A phenylalanine on a helix of the target, a bacterial DUF1036 domain-containing protein, sits in a ring of side chains from the starting nanobody. Nearby lie a target loop and a patch of largely aromatic strand residues.

Target sequence: MADVRFTNSHGSRVFVAYMRLDHDCGFCGDPWDVRGWVVLDPGETETRPNDTGNRWFYYYAEGEDGSVWAGPFPAEVRQARFDKCACLGVLQGGVNPYHEVGMRQLDLDRFGGVTFT

Starting nanobody: EVQLVESGGGLVQPGRSLTLSCAASGFTFSDAIMGWYRQAPGKQRELVAAIRGGRTKYIDSVRGRFTISRDNAKNSIYLQMNSLRPEDTALYYCARIEKLSQPFRYKTYWGQGTQVTVSS

Folding the sequences together gives this model.
């Protein structure tokens, strides 16, 4: 359906992780997929598909300058590129490349995307 | 108390097959998300395959060679491993994944693991 827009109006590079419904995660019951990273240079806009058209979309971002855009919705991310079903967390008993961040909720009935300032 | 007991590991030559079993107790088995993970020396534990009801998921490196299955009457899951390769060498763990009441939170329960070694 509609793409979700990410725009960097911040002034340093921004890295975005996001979570949205993905039917390929259907065995989870709640089929949330977590992906990273969208890389945005200052002034850059990128879009990502939201094929299910679900109202709720989640995101987390970090700036190269140490800025953070975070919220209360937990998701596991890692420093490298990743794409996983949220219910398939990774081991906590050894070196774990994933760590928890808090995502912000985006209401797609009201907004088409996010501008990082 | 959740208990997961793996068995069926061993030393095998490349190209051979093994079947791993995991007997489970202490939870409602039929609607559980369960899976097999593996950990090679010096590496992170990684998903191999997961199952819930009739749905399965596999990592790319095992797709077409490994099959996860479940038997609700025996409270067990299985991993049929065909065409084994040296890179499949690892400690294999049975896992149960519990969805917690807080949104997007999950807890993973682990067995003790069963060693699979694939070498000439």
């Amino acid at each position: 359906m509609a793409d979700v827009r990410f725009t960097n109006s911040h002034g340093s590079r921004v890295f975005v992780a996001y979570m949205r419904l993905d039917h390929d995660c259907g065995f989870c019951g709640d089929p949330w997929d977590v992906r990273g990273w969208v890389v945005l240079d200052p002034g850059e806009t990128e879009t990502r598909p939201n094929d299910t058209g679900n109202r709720w979309f989640y995101y987390y971002a970090e700036g190269e300058d140490g800025s953070v855009w975070a919220g209360p919705f937990p998701a596991e991310v890692r420093q490298a590129r990743f794409d996983k079903c949220a219910c398939l967390g990774v081991l906590q008993g050894g070196v774990n490349p994933y760590h928890e961040v808090g995502m912000r909720q985006l209401d797609l009935d009201r907004f088409g995307g996010v501008t990082f300032t | 108390e959740v208990q997961l007991v793996e068995s069926g590991g061993g030393l095998v030559q490349p190209g051979r097959s093994l079947t791993l079993s995991c007997a489970a107790s202490g939870f409602t088995f039929s609607d559980a998300i369960m899976g097999w993970y593996r950990q090679a020396p010096g590496k992170q534990r990684e998903l191999v395959a997961a199952i819930r009801g009739g749905r399965t998921k596999y990592i790319d490196s095992v797709r077409g060679r490994f099959t996860i299955s479940r038997d609700n009457a025996k409270n067990s899951i299985y991993l049929q491993m065909n065409s084994l390769r040296p890179e499949d060498t690892a400690l294999y763990y049975c896992a149960r994944i519990e969805k917690l009441s807080q949104p997007f939170r999950y807890k993973t329960y682990w067995g003790q693991g069963t060693q699979v070694t694939v070498s000439s």

That phenylalanine is Phe27, with each chain numbered sequentially rather than by an antibody scheme. The binder's CDR1 and CDR2 loops surround it, while CDR3 reaches the strands and shares the loop around target Cys87 with the framework.

Every structure and binding outcome here is predicted by computer, not measured. Each candidate modifies the baseline, the best design so far.

## Candidate 1: Ile33Asn

Binder Ile33, in CDR1, rests against target Phe27 and Cys87. With asparagine there, predicted binding is reduced. Asn33 touches target Cys28 instead, suggesting that a polar amide is a poor substitute between two hydrophobic neighbours.

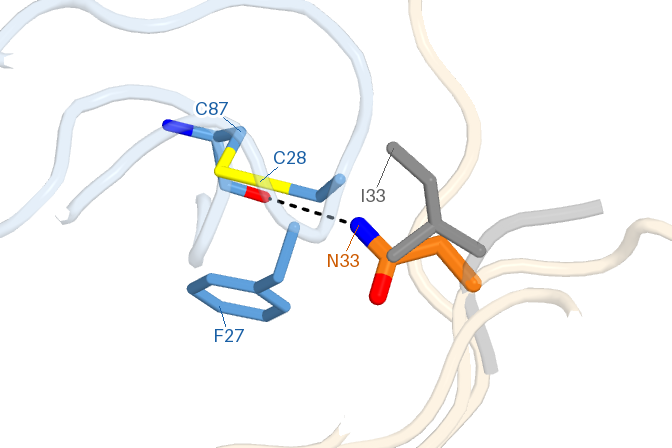
Ile33Asn beside target Phe27, Cys28 and Cys87, with the old side chain gray, the new one orange and target residues blue. Each close-up shows one of several predicted models, with close polar atoms joined by dashes; the text goes by what most predictions agree on, which may be fewer bonds.

## Candidate 2: Phe104Trp

In CDR3, Phe104 nestles among target Met19, Trp32, Tyr58, Phe73 and Pro74. Computed binding goes up with tryptophan, and this becomes the baseline. The larger ring occupies the same patch and hydrogen-bonds to the Pro74 backbone, which phenylalanine's ring cannot do. That bond may explain the gain, along with a new contact from binder Gln102 to Pro74.

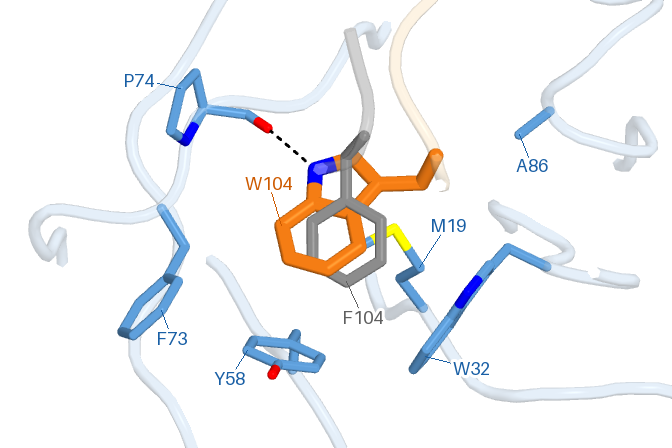
Phe104Trp among target Met19, Trp32, Tyr58, Phe73 and Pro74.

## Candidate 3: Tyr106Leu

Leucine replaces CDR3's Tyr106, which lies against target Ala86 and Cys87. The candidate is far less likely to bind, by the model. No reliable binding arrangement emerges, so we can only infer that this loop prefers tyrosine's flat, hydroxyl-tipped ring.

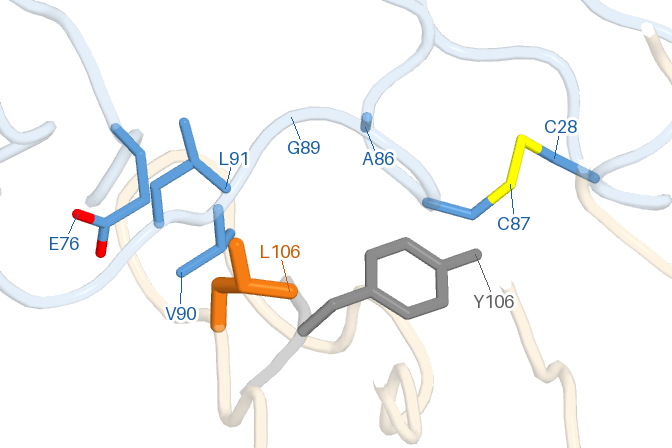
Tyr106Leu, laid onto the earlier design's pose, near target Ala86, Cys87 and their neighbours.

## Candidate 4: Ala50Ile and Thr56Trp

Both CDR2 residues grow: Ala50 touches target Phe27, and Thr56 only grazes it. Computed binding drops sharply. The model cannot place the binder with confidence. Crowding around Phe27 is plausible, though either substitution could be responsible.

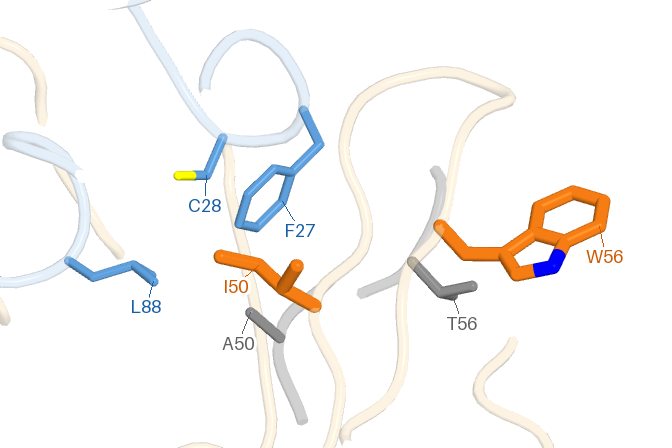
Ala50Ile and Thr56Trp near target Phe27, Cys28 and Leu88.

## Candidate 5: Arg52Tyr

Arg52, in CDR2, leans on target Phe27 and hydrogen-bonds to its backbone. Tyrosine leaves predicted binding essentially unchanged, so the baseline keeps arginine. The ring touches both Phe27 and target Cys28, and that extra packing may offset the lost bond.

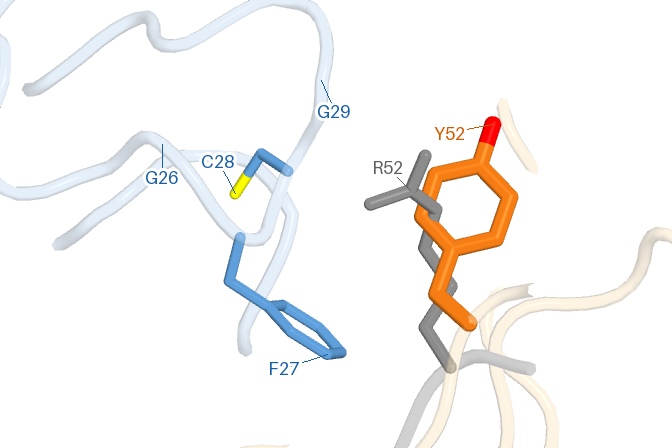
Arg52Tyr beside target Gly26, Phe27, Cys28 and Gly29.

## Candidate 6: Arg55Ile and Trp104Phe

CDR2's Arg55 touches target Phe27 and bonds to the Gly26 backbone, while binder Trp104 occupies the aromatic patch and bonds to target Pro74. The modelled interaction gets stronger, and both substitutions carry forward.

Ile55 packs against Gly26 and Phe27, Phe104 resumes its original contacts, and binder Arg52 gains a bond to the Gly26 backbone. Only Arg55Ile now separates this design from the start, so it accounts for the gain over that design. A compact hydrophobic side chain may fit the helix better while letting Arg52 reach Gly26.

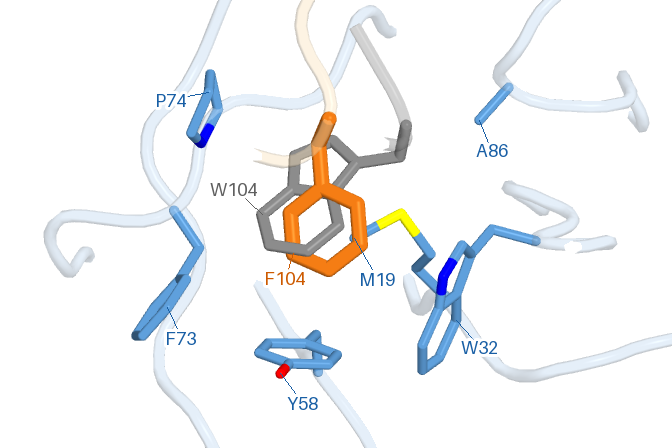
Trp104Phe among target Met19, Trp32, Tyr58, Phe73 and Pro74.

## Candidate 7: Phe104His and Tyr106Phe

Two CDR3 rings change: Phe104 in the aromatic patch, and Tyr106 on target Ala86 and Cys87. The pair is far inferior by the score and yields no dependable structure of the complex. A more polar ring at 104, the missing hydroxyl at 106, or both could be the cause.

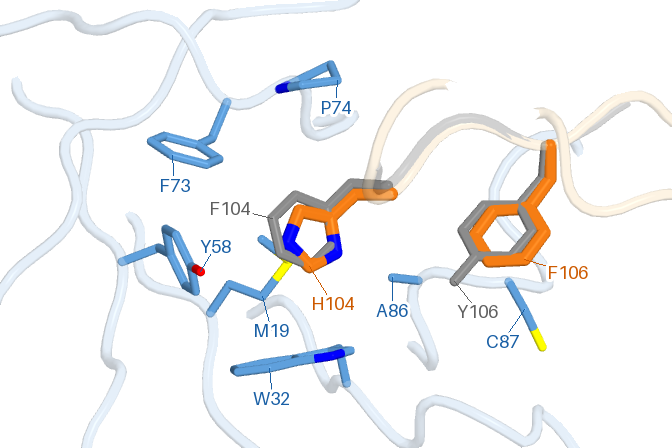
Phe104His and Tyr106Phe with target Trp32, Tyr58, Phe73, Ala86 and Cys87.

## Candidate 8: Ile33Tyr and Tyr106Trp

Binder Ile33 now touches target Phe27 and Cys28, and Tyr106 covers target Ala86 and Cys87. Enlarging both greatly reduces predicted binding. Trp106 keeps the same partners, while Tyr33 leaves Phe27, reaches Cys87 and bonds to the Cys28 backbone. Binder Arg52 loses its backbone bonds, and binder Lys99 its salt bridge to target Asp30, hinting that the bulk displaces neighbours.

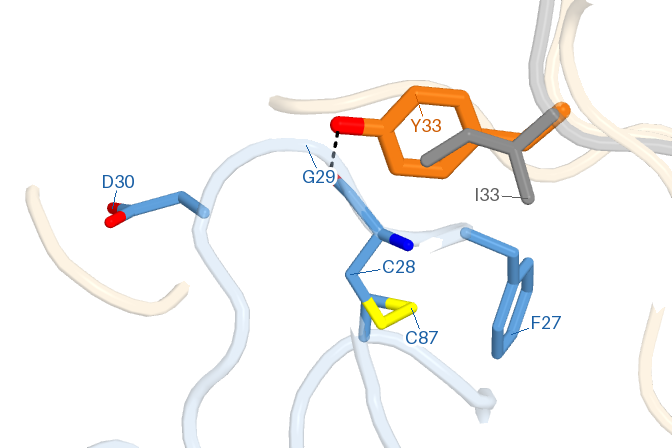
Ile33Tyr near target Phe27, Cys28, Asp30 and Cys87.

## Candidate 9: Ile97Val and Pro103Ile

In CDR3, Ile97 meets target Cys87 and Leu88, while Pro103 just brushes target Pro74. Computed binding holds about level, and the baseline stands. Val97 gives up Leu88 and Ile103 picks up target Phe73, so a loss and a gain may cancel.

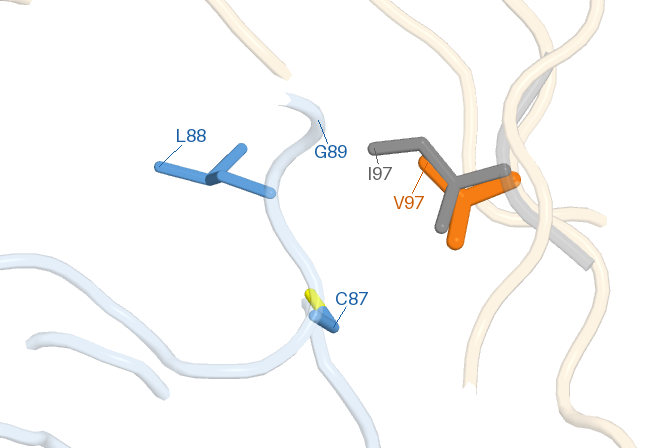
Ile97Val beside target Cys87, Leu88 and Gly89.

## Candidate 10: Ile55Arg and Pro103Phe

Binder Ile55 covers target Gly26 and Phe27, and binder Pro103 has little contact with the target. With both replaced, the modelled interaction gets much weaker. Arg55 bonds to the Gly26 backbone again, binder Arg52 shifts its bond from Gly26 to Cys28, and Phe103 reaches target Phe73. Undoing Arg55Ile probably contributes, but the new ring's share is unknown.

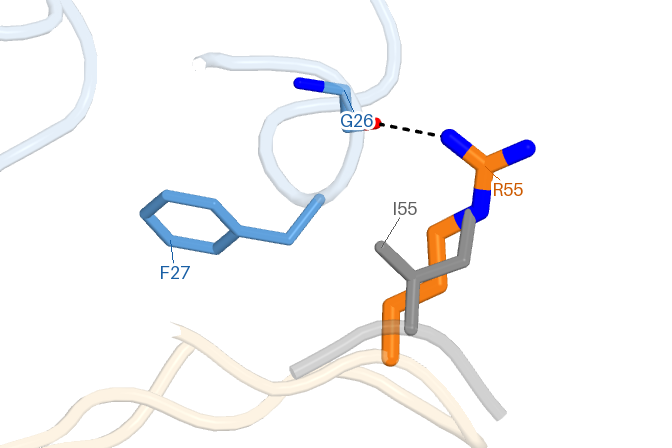
Ile55Arg beside target Gly26 and Phe27.

## Candidate 11: Ile97Ala and Phe104His

These substitutions remove binder Ile97 from target Cys87 and Leu88, and binder Phe104 from the aromatic patch. By the model, binding becomes far less likely. Ala97 scarcely reaches Cys87. His104 bonds to the target's Pro74 backbone but loses Tyr58 and Phe73, suggesting that one hydrogen bond cannot repay the packing lost at two positions.

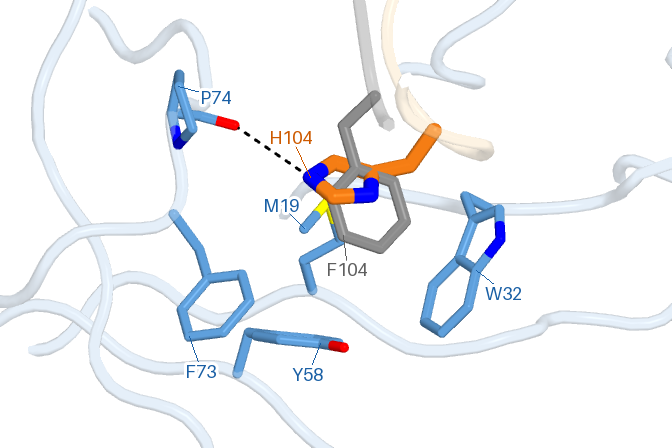
Phe104His among target Met19, Trp32, Tyr58, Phe73 and Pro74.

## Candidate 12: Gly54Asp and Ile55Lys

Charges enter CDR2 at Gly54, which has no lasting target contact, and Ile55, which sits on target Gly26 and Phe27. Computed binding goes down. Asp54 finds no steady partner, Lys55 keeps only Phe27, and binder Arg52 loses both backbone bonds. Either the charges or the loss of glycine's flexibility could unsettle the loop.

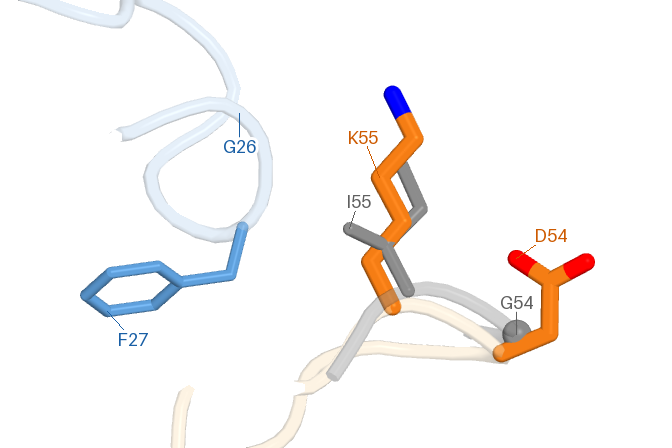
Gly54Asp and Ile55Lys near target Gly26 and Phe27.

## Candidate 13: Tyr106His

Histidine takes the place of binder Tyr106 against target Ala86 and Cys87. Predicted binding is greatly reduced. His106 retains only Cys87, and binder Arg52 loses its bond to target Gly26. Aromaticity alone seems insufficient here, perhaps because the smaller, more polar ring covers less of the loop.

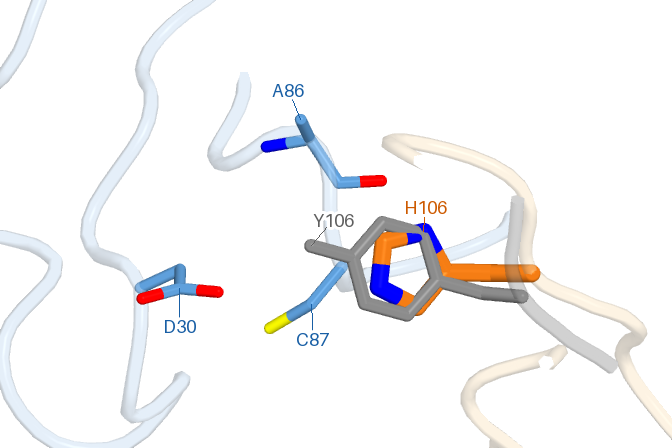
Tyr106His near target Asp30, Ala86 and Cys87.

## Candidate 14: Ala50Val and Ile55Thr

Binder Ala50 and Ile55 both touch target Phe27, with Ile55 also reaching Gly26. This candidate is inferior by the score. Both new residues still meet Phe27, but Thr55 misses Gly26 and binder Arg52 loses its backbone bonds. Extra bulk at 50 or a smaller, polar residue at 55 may loosen the fit.

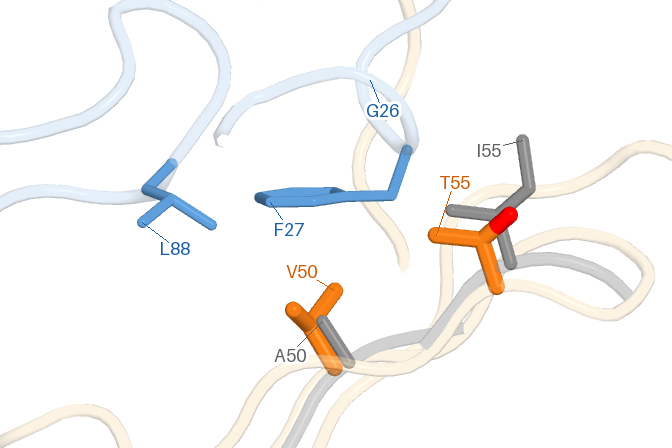
Ala50Val and Ile55Thr near target Gly26, Phe27 and Leu88.

## Candidate 15: Ile55Val and Arg105Leu

Binder Ile55 lies on the target helix, while CDR3's Arg105 touches target Pro74 and forms a salt bridge with Glu100. Replacing both sends computed binding steeply down. Leu105 keeps Pro74 but cannot pair with Glu100, Val55 loses target Gly26, and binder Phe104 slips off Pro74. The missing charge is a likely contributor, though it is not isolated here.

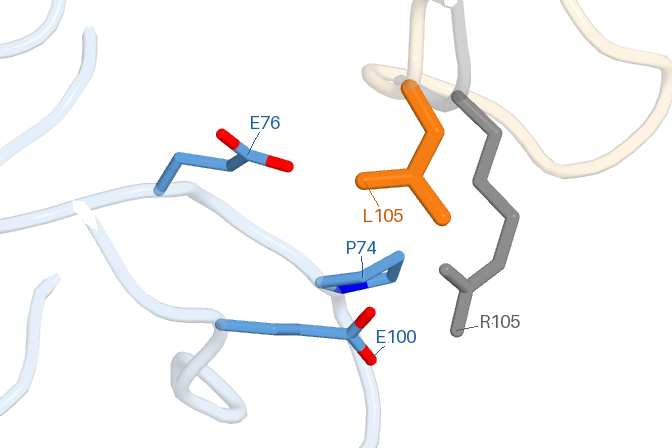
Arg105Leu near target Pro74, Glu76 and Glu100.

## Candidate 16: Ile55Arg and Ile97Lys

Positive charges replace binder Ile55, on target Gly26 and Phe27, and binder Ile97, on target Cys87 and Leu88. The modelled interaction weakens. Arg55 and Lys97 bond to the target backbone at Gly26 and Gly89 respectively, but packing against Gly26 and Cys87 disappears. Hydrophobic contact may be worth more than these bonds.

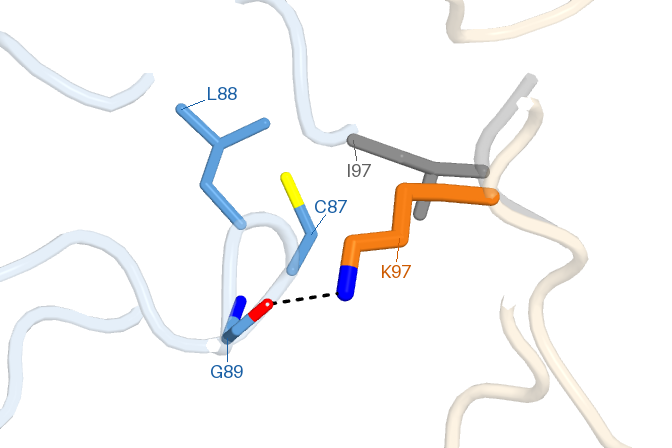
Ile97Lys beside target Cys87, Leu88 and Gly89.

## Candidate 17: Arg105Phe

Here binder Arg105, the partner of target Pro74 and Glu100, changes alone. The result is far inferior by the score, with no trustworthy placement of the binder. Like leucine, phenylalanine cannot form the salt bridge, which supports the inference that charge pairing matters here.

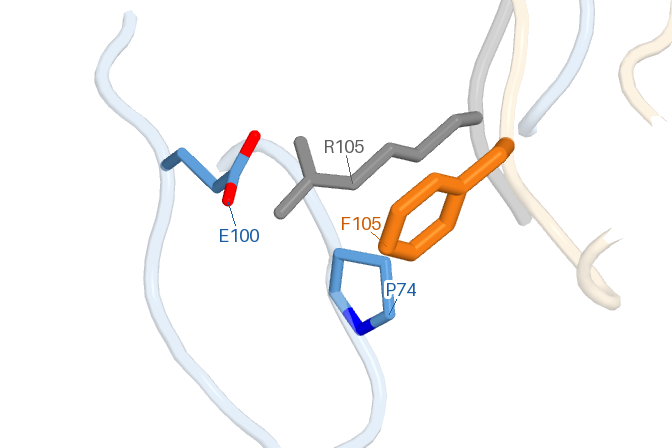
Arg105Phe near target Pro74 and Glu100.

## Candidate 18: Lys57Val

CDR2's Lys57 stretches across target Phe27 and Cys85. With valine, the modelled interaction is much weaker. Val57 reaches only Phe27, binder Arg52 loses its bond to target Gly26, and binder Ile97 leaves target Leu88. Lysine shows no salt bridge here, so its long hydrocarbon stem may be what counts.

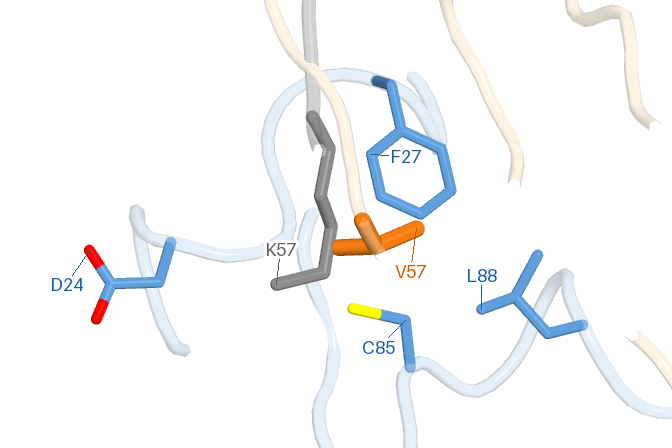
Lys57Val near target Asp24, Phe27, Cys85 and Leu88.

## What the predictions favor

The best design is candidate 6, which differs from the start only by Arg55Ile. Its predicted binding is greatly improved over the start, and its modelled interface is moderately confident.

Final sequence: EVQLVESGGGLVQPGRSLTLSCAASGFTFSDAIMGWYRQAPGKQRELVAAIRGGITKYIDSVRGRFTISRDNAKNSIYLQMNSLRPEDTALYYCARIEKLSQPFRYKTYWGQGTQVTVSS

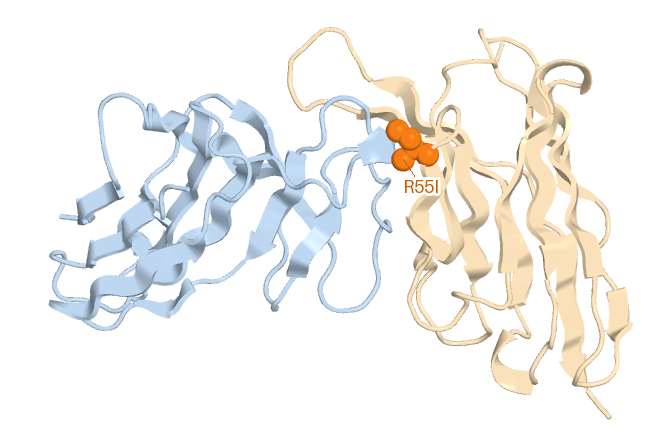
The final complex, with the target pale blue, the binder pale orange and the Arg55Ile side chain as orange spheres.

Around target Phe27, the predictions favor a close-fitting collar of binder residues: hydrophobic Ile33 and Ile55, small Ala50 and long Lys57. Binder Arg52 adds backbone hydrogen bonds, although tyrosine does about as well.

The target's aromatic patch appears to want a large hydrophobic ring at binder position 104. Tryptophan outscores phenylalanine alongside Arg55 but is untested with Ile55. On the target loop, the model prefers binder Tyr106 and a branched hydrophobic residue at 97, supported by framework Tyr37, Arg45 and Leu47, which are never varied. Binder Arg105 pairs with target Glu100, and binder Lys99, also unvaried, with target Asp30.

The predictions argue against replacing Tyr106, removing the charge at 105 or shortening Lys57. Mostly through paired substitutions, they also discourage crowding the helix and putting polar residues at 33, 55, 97 or 104, where a new hydrogen bond is no assurance of better predicted binding.